# Editing a minibinder against a clostridial methyltransferase

The target is a methyltransferase from Clostridia.

Target sequence: MRIISGTARGTKLFTLEGQTTRPTLDRVKESMFNIIQSQIINSNFLDVFSGSGAIGLEAASRGAKKVILCDKSKDAINIINKNIEKTHLKEKIELYNLDYETLLKNKIKEKMDIIYIDPPYNSNFAIKTVEYIIEKKIADKNSTIIIETDSEEKILEELKKINIEITDKRRYGRATLIFIKIGKG

Starting binder sequence: MDREREREREAAFDALWEVSAPVLKRLVRLDLEADAAGDRAAYRRYDRALDRLEDLEEAVRNAIQ

Modelled complex:
Amino acid sequence: MRIISGTARGTKLFTLEGQTTRPTLDRVKESMFNIIQSQIINSNFLDVFSGSGAIGLEAASRGAKKVILCDKSKDAINIINKNIEKTHLKEKIELYNLDYETLLKNKIKEKMDIIYIDPPYNSNFAIKTVEYIIEKKIADKNSTIIIETDSEEKILEELKKINIEITDKRRYGRATLIFIKIGKG
Amino acid sequence: MDREREREREAAFDALWEVSAPVLKRLVRLDLEADAAGDRAAYRRYDRALDRLEDLEEAVRNAIQ
Repeated sequence: MRIISGTARGTKLFTLEGQTTRPTLDRVKESMFNIIQSQIINSNFLDVFSGSGAIGLEAASRGAKKVILCDKSKDAINIINKNIEKTHLKEKIELYNLDYETLLKNKIKEKMDIIYIDPPYNSNFAIKTVEYIIEKKIADKNSTIIIETDSEEKILEELKKINIEITDKRRYGRATLIFIKIGKG
Repeated sequence: MDREREREREAAFDALWEVSAPVLKRLVRLDLEADAAGDRAAYRRYDRALDRLEDLEEAVRNAIQ
């Protein structure tokens, strides 16, 4: 996986073992950032389940002001630290080795303009994350929340129970990106 | 595996990236524009081209490992 655009473009990222066997990640990343490109410059970007940090580091490279990365796994944190050093993006990055609930409840002190949610498969963490974002006022009506899922129908059904608006949906093989906005303020 | 062979493998990936990254960016833009315009035939053509680009990257990765 490489940074595609911005100040760190072309940088080859370290990856979690067995986590980059899908070549569609570059297409998903490029498509997502193309869709949100008008919002990236000077934005606060939250990558809730960061893995290798590929998404959040791409945002920082493309001009995000502040990027918060989080992962529960120490292995992921070690990889993210190596990638932060390699990309020279440290000044923009806040990194947390925390569970996503602790992050959302206790560490997010300012509004996020863009929030990326890619939790482990077969979890309900995507919906819980959206619920915490609303409860803790981490997002507002101008924020964009992006869920990556392999369980599109289930996520869409559960989202209907929450006061949000689905503004776009993009399917890339098994992966679906669901773009949502907080319902009226 | 010796260091010279490893450098040659890395150089092959670097060369591929320099070609494929600009192509990826342009095809994604065309794909999104075709979708927004409702041009389903063009959308499908760009989608297939993106699939072929991904296949090329995978093939090179597999050959080098």

Every structure and every effect on binding described here is a computational prediction, not a measurement.

## Design 1: K25F and E54S

Binder K25, in helix 1, lies against target I4 and E30 and hydrogen-bonds to S5, close to the like charge of R9. Binder E54, in helix 2, rests on target P23 and T24. Changing them to phenylalanine and serine is predicted to be severely damaging, and the binder can no longer be placed reliably. Losing the lysine's hydrogen bond may matter, but either edit could be responsible.

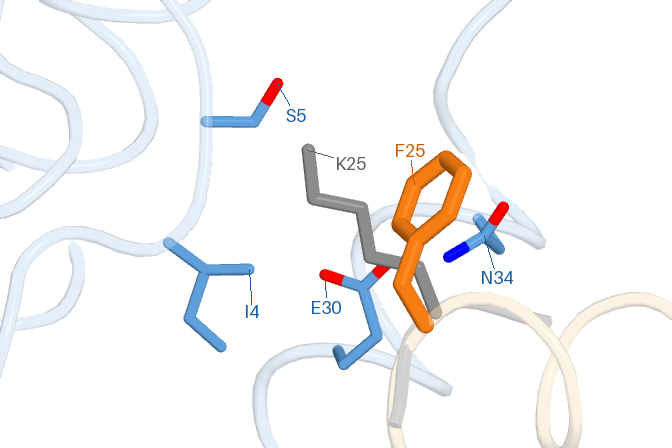
K25F, with the old side chain in gray, the new one in orange, and target I4, S5, E30 and N34 in blue. Throughout, dashed lines are the polar contacts of just the one model drawn; the description keeps to bonds found in a majority of the models.

## Design 2: K25H and E54Q

The same binder positions now take histidine, beside target S5 and E30, and glutamine, beside P23 and T24. The result is a large predicted loss, again without a dependable binding pose. Both replacements are polar, so polarity alone seems insufficient: at least one position may need its original charge or shape.

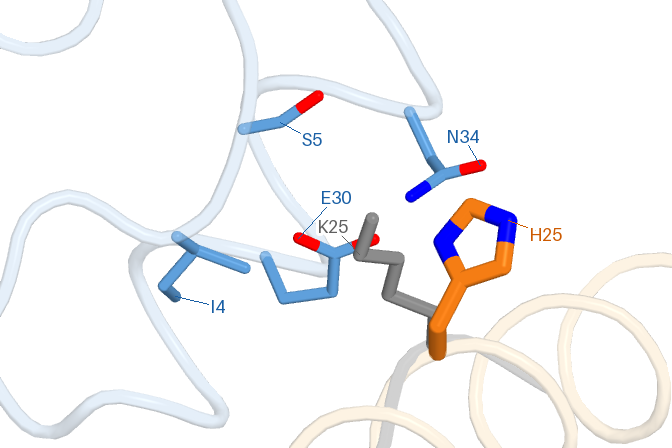
K25H beside target I4, S5, E30 and N34.

## Design 3: L56R

Binder L56, a helix 2 residue with no lasting target contact, becomes arginine. The edit is predicted to be advantageous, making this the best design so far. R56 makes no lasting contact either, but binder E57 no longer sits close to target D26. Relief of that repulsion between acids may help indirectly. L56R is carried forward.

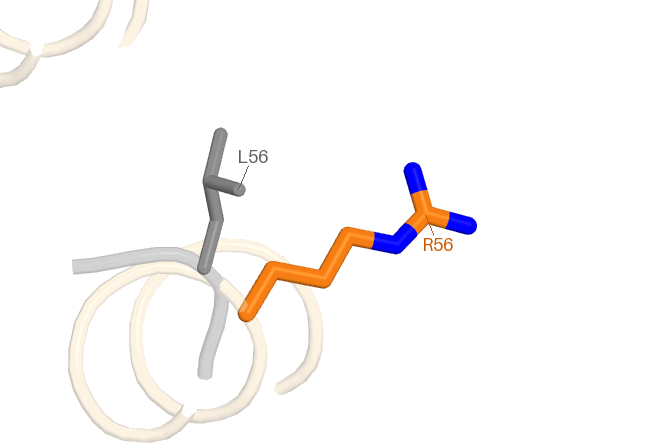
L56R, with no target residue near enough to draw.

## Design 4: D31E and E33R

In helix 1, binder D31 only grazes target R27, and binder E33 has no steady partner on the target. With glutamate at 31 and arginine at 33, the design is superior by the score, and both edits are kept. E31 forms a salt bridge with target R27, while R33 stays unengaged. Glutamate's extra methylene plausibly brings the charge within reach, though the two edits' contributions cannot be separated.

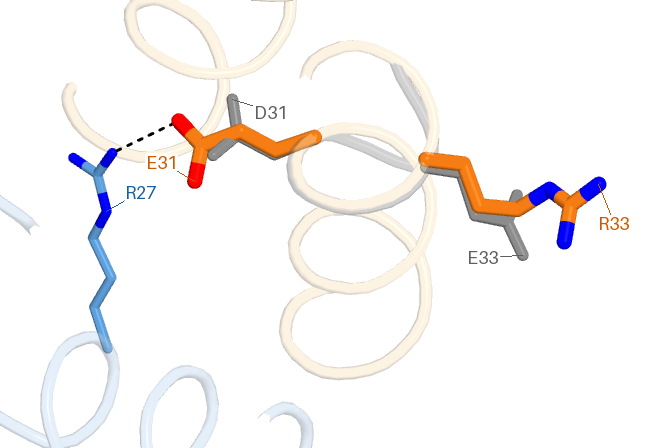
D31E and E33R, shown with target R27.

## Design 5: D14N

Binder D14, in helix 1, forms a salt bridge with target R2. Its neutral counterpart, asparagine, is predicted to be tolerated, but is not adopted. N14 hydrogen-bonds to R2, while binder W17 loses contact with target I4. The charge at position 14 appears dispensable.

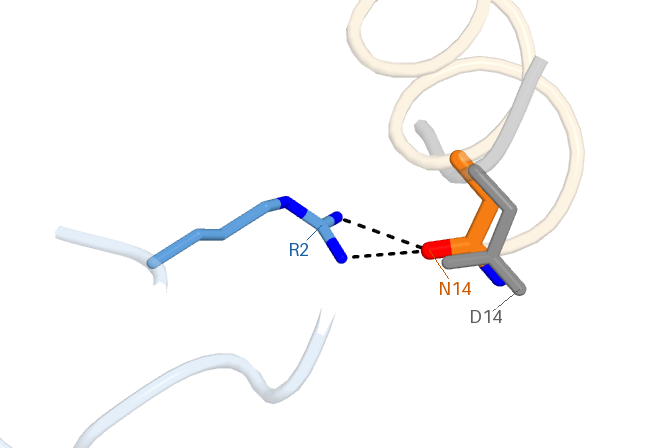
D14N next to target R2.

## Design 6: L32Y

Binder L32, in helix 1, nestles against N34 and I35 on a target helix. Tyrosine here gives a predicted loss. Y32 keeps target I35 and reaches R170, but gives up N34. The larger, flat ring probably fits this surface less well than branched leucine.

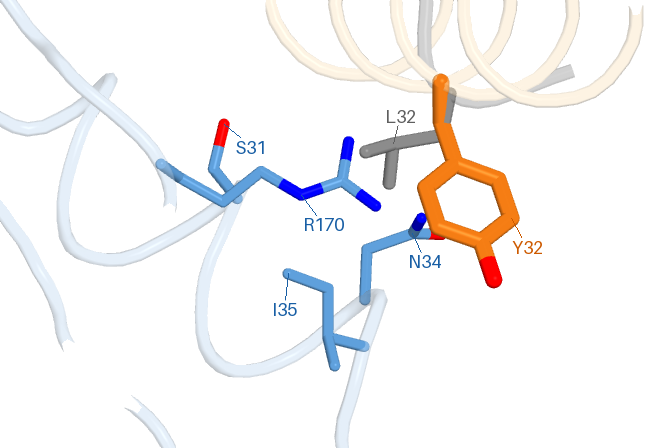
L32Y among target S31, N34, I35 and R170.

## Design 7: L32A

The same leucine, lying on target N34 and I35, is shortened to alanine. By the score, this is far inferior to the best design so far. A32 only brushes N34 and no longer reaches I35, which suggests that the nonpolar surface leucine buries is important.

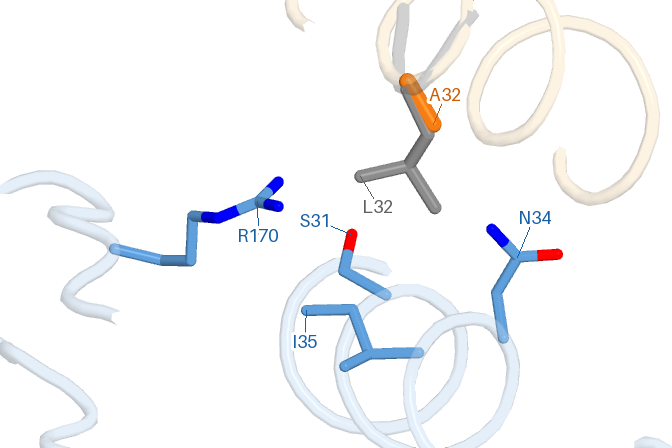
L32A with target S31, N34, I35 and R170.

## Design 8: W17Q and V28H

Along helix 1, binder W17 covers target R2, I4 and G10, and binder V28 sits against target E30 and S31. Substituting glutamine and histidine is predicted to be highly damaging, and no trustworthy pose emerges. Glutamine removes a broad aromatic face, and histidine may crowd the space valine fills; either could account for the loss.

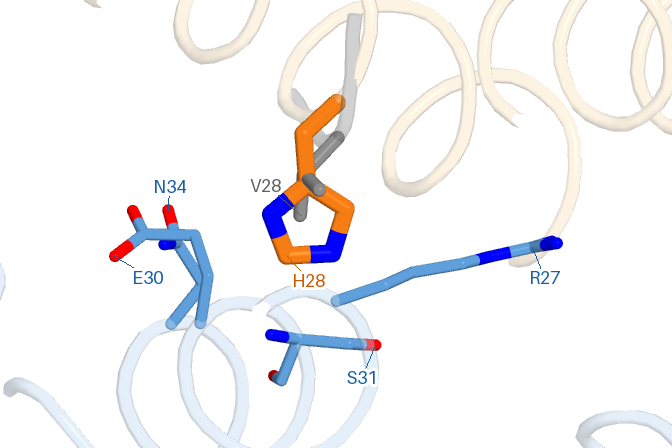
V28H laid onto the earlier design's pose, with target R27, E30, S31 and N34.

## Design 9: D14G

Glycine at binder position 14 removes the side chain that pairs with target R2. Predicted binding is essentially unchanged, and the best design so far keeps D14. G14 hardly meets R2, while binder E10 regains the salt bridge with target K12 seen in the starting design. That may compensate, but together with D14N the result suggests that the R2 bridge adds little.

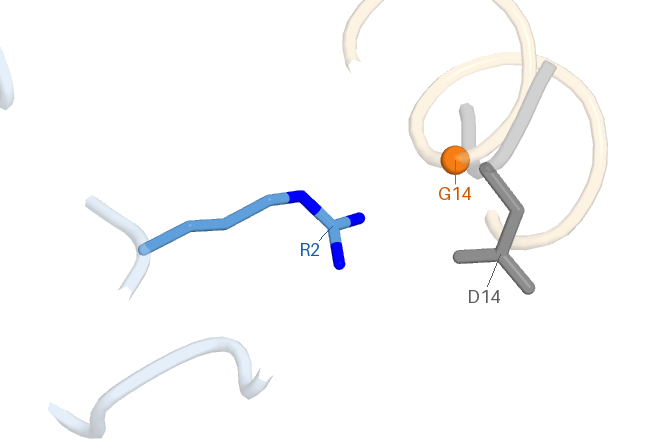
D14G beside target R2.

## Design 10: L32D

Aspartate puts a negative charge where binder L32 meets target N34 and I35. A large predicted loss follows. D32 hydrogen-bonds to target S31 and forms a salt bridge with R170, but the leucine's packing is gone, and binder L24 loses contact with target E30. Polar groups must shed water to pair up, and these new bonds apparently cannot replace the hydrophobic fit.

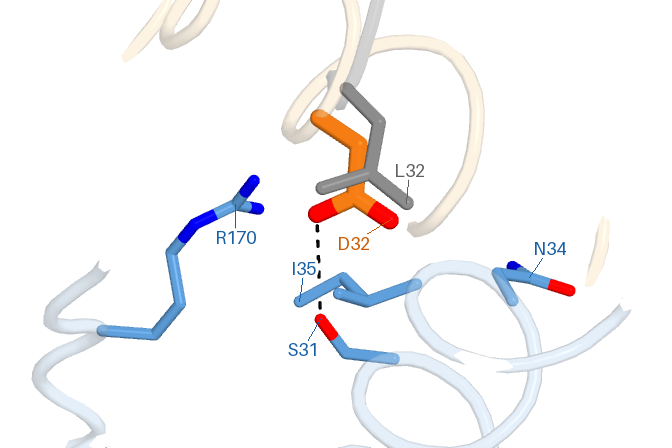
L32D near target S31, N34, I35 and R170.

## Design 11: W17F and E31V

Binder W17, on target R2, I4 and G10, becomes phenylalanine, and binder E31, paired with target R27, becomes valine. The combination is predicted to be tolerated and is not carried forward.

F17 keeps the tryptophan's partners and adds target R9, so a smaller ring seems adequate. V31 loses the bridge to R27, but binder E54 gains one, possibly standing in for it. Binder K25 also loses a hydrogen bond to the backbone of target I4. Opposing effects may be cancelling.

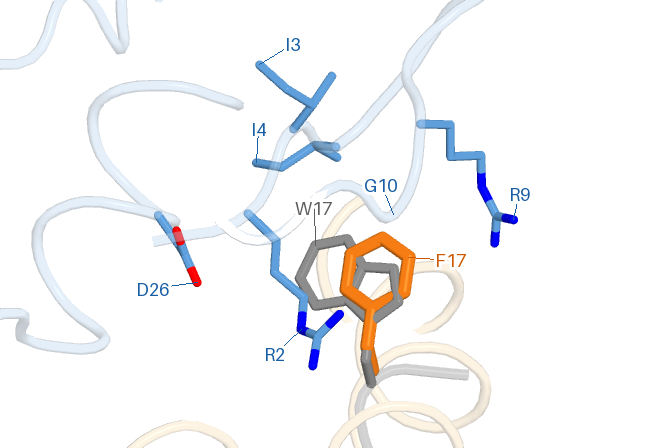
W17F with target R2, I3, I4, R9, G10 and D26.

## Design 12: W17D, D35Q and E58L

These edits replace the binder's W17 ring on target R2, I4 and G10, neutralize its D35, which pairs with target R170, and alter its E58, which has no steady target contact. Together they are predicted to be very damaging, leaving the binder's placement uncertain. Loss of the ring or of the R170 bridge is a plausible cause, but neither is tested alone.

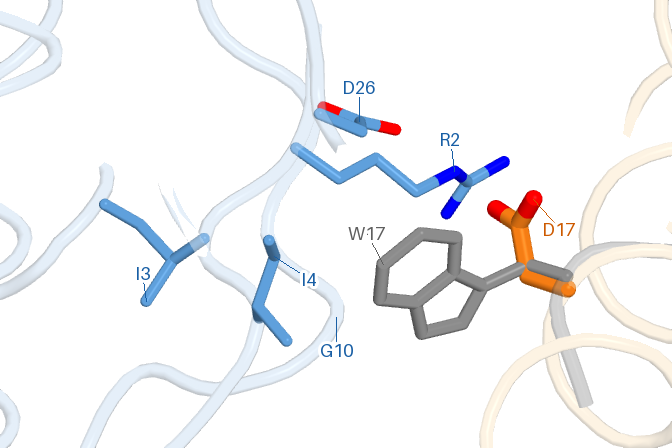
W17D laid onto the earlier design's pose, with target R2, I3, I4, G10 and D26.

## Design 13: W17Y and L32N

Tyrosine replaces binder W17 over target R2, I4 and G10, and asparagine replaces binder L32 over target N34 and I35. The design is markedly inferior by the score.

Y17 retains R2 and G10 and hydrogen-bonds to the backbone of target I3, but leaves I4, to whose backbone binder K25 also stops bonding. N32 hydrogen-bonds to target S31, N34 and R170. As with L32D, trading packing for polar bonds looks costly, although the tyrosine may share the blame.

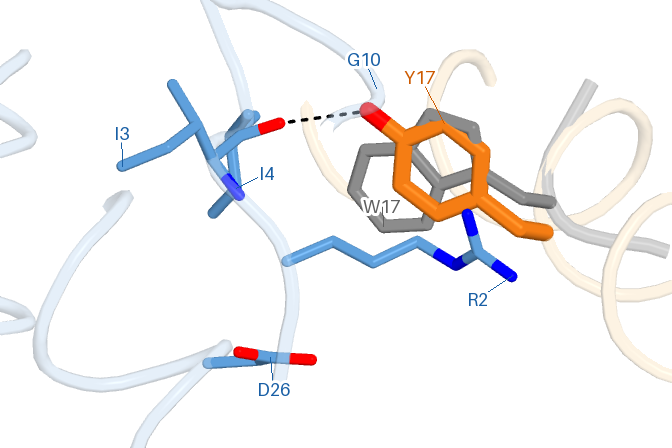
W17Y alongside target R2, I3, I4, G10 and D26.

## Design 14: D14Q, E31D and D35Q

Binder D14, E31 and D35 form salt bridges with target R2, R27 and R170, respectively. Neutralizing D14 and D35 while shortening E31 brings a large predicted loss. Q14 only skims target G10, D31 has no steady contact, and Q35 scarcely reaches R170. Binder L24 also slips off target E30. Since the bridges at 14 and 31 could each be spared earlier, the cause may be D35Q or the cumulative loss of charge pairing.

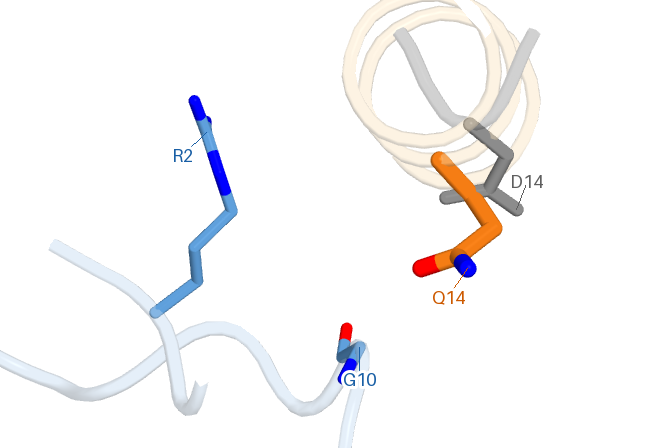
D14Q with target R2 and G10.

## Design 15: F13E, W17F and A21V

In helix 1, binder F13 lightly touches target R2, W17 covers target R2, I4 and G10, and A21 has no steady contact. Changing them to glutamate, phenylalanine and valine yields a predicted gain, and all three edits join the best design so far.

E13 forms a salt bridge with target K12, F17 again adds target R9 to the ring's partners, and V21 grazes I4 and R9. Binder K25 loses its packing and backbone hydrogen bond with target I4. The trio may better match this basic loop region in charge and shape, but no single edit can be credited.

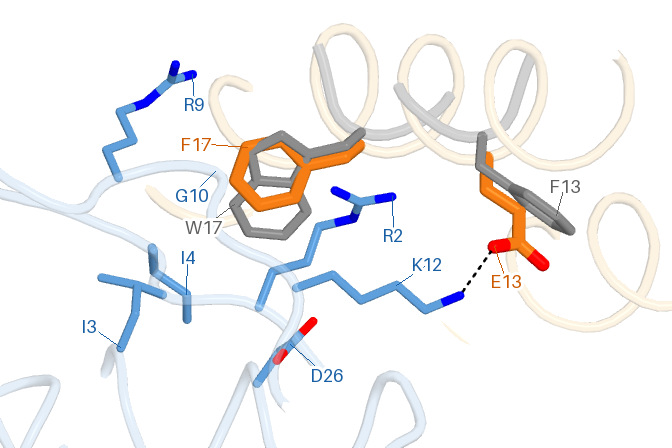
W17F and F13E with target residues including R2, I4, R9, G10 and K12.

## Design 16: D14W, F17E and E54D

Binder D14 pairs with target R2, F17 lies on target R2, I4, R9 and G10, and E54 touches target P23 and pairs with R27. Introducing tryptophan, glutamate and aspartate, respectively, is predicted to be strongly damaging.

W14 merely brushes target K12, E17 touches and pairs with R2 but abandons the ring's other partners, and D54 keeps only P23. Binder E18 loses its bridge to target R9, binder V21 gains target R2, and binder K25 trades target E30 for I4. Loss of the aromatic ring is again a likely contributor, though the other edits cloud the picture.

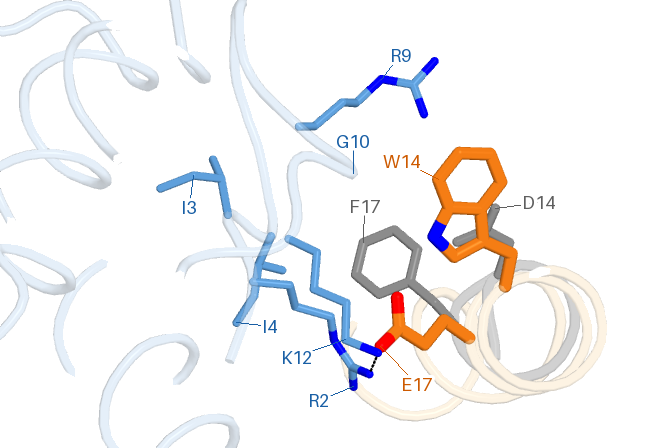
F17E and D14W with target R2, I3, I4, R9, G10 and K12.

## The final design

Design 15 is the best overall, carrying F13E, W17F, A21V, D31E, E33R and L56R. It is far superior to the starting binder by the score, and its interface is predicted with confidence.

Final sequence: MDREREREREAAEDALFEVSVPVLKRLVRLELRADAAGDRAAYRRYDRALDRLEDREEAVRNAIQ

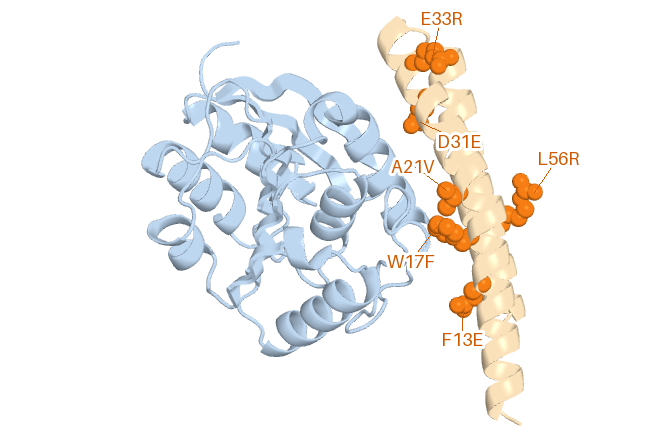
The whole final complex, with the target in pale blue, the binder in pale orange, and side chains that differ from the start as orange spheres.

## What this target wants from a binder

The predictions favor a strip of nonpolar side chains along helix 1. Leucine at binder position 32, against target N34 and I35, has the clearest support: tyrosine is inferior, and alanine and aspartate far more so. Position 17 suits phenylalanine or tryptophan over target R2, I4 and G10, although it is only edited in combinations. Between them, binder L24 and V28 lie on the target helix around E30, and L50 in helix 2 rests on target R27; none of these is tested alone.

Around this strip, the predictions favor acids facing the target's basic residues: binder E13 with target K12, E18 with R9, D35 with R170, and E31, D47, D51 and E54 around R27. Binder D14 is replaceable by asparagine or glycine, whereas K25 and E54 are safest kept together. Arginine is preferred to leucine at 56, despite making no steady target contact.

The changes to avoid, by these predictions, are removing the ring at 17, giving up several salt bridges at once, and exchanging the leucine at 32 for a small or polar residue, even one that makes new hydrogen bonds.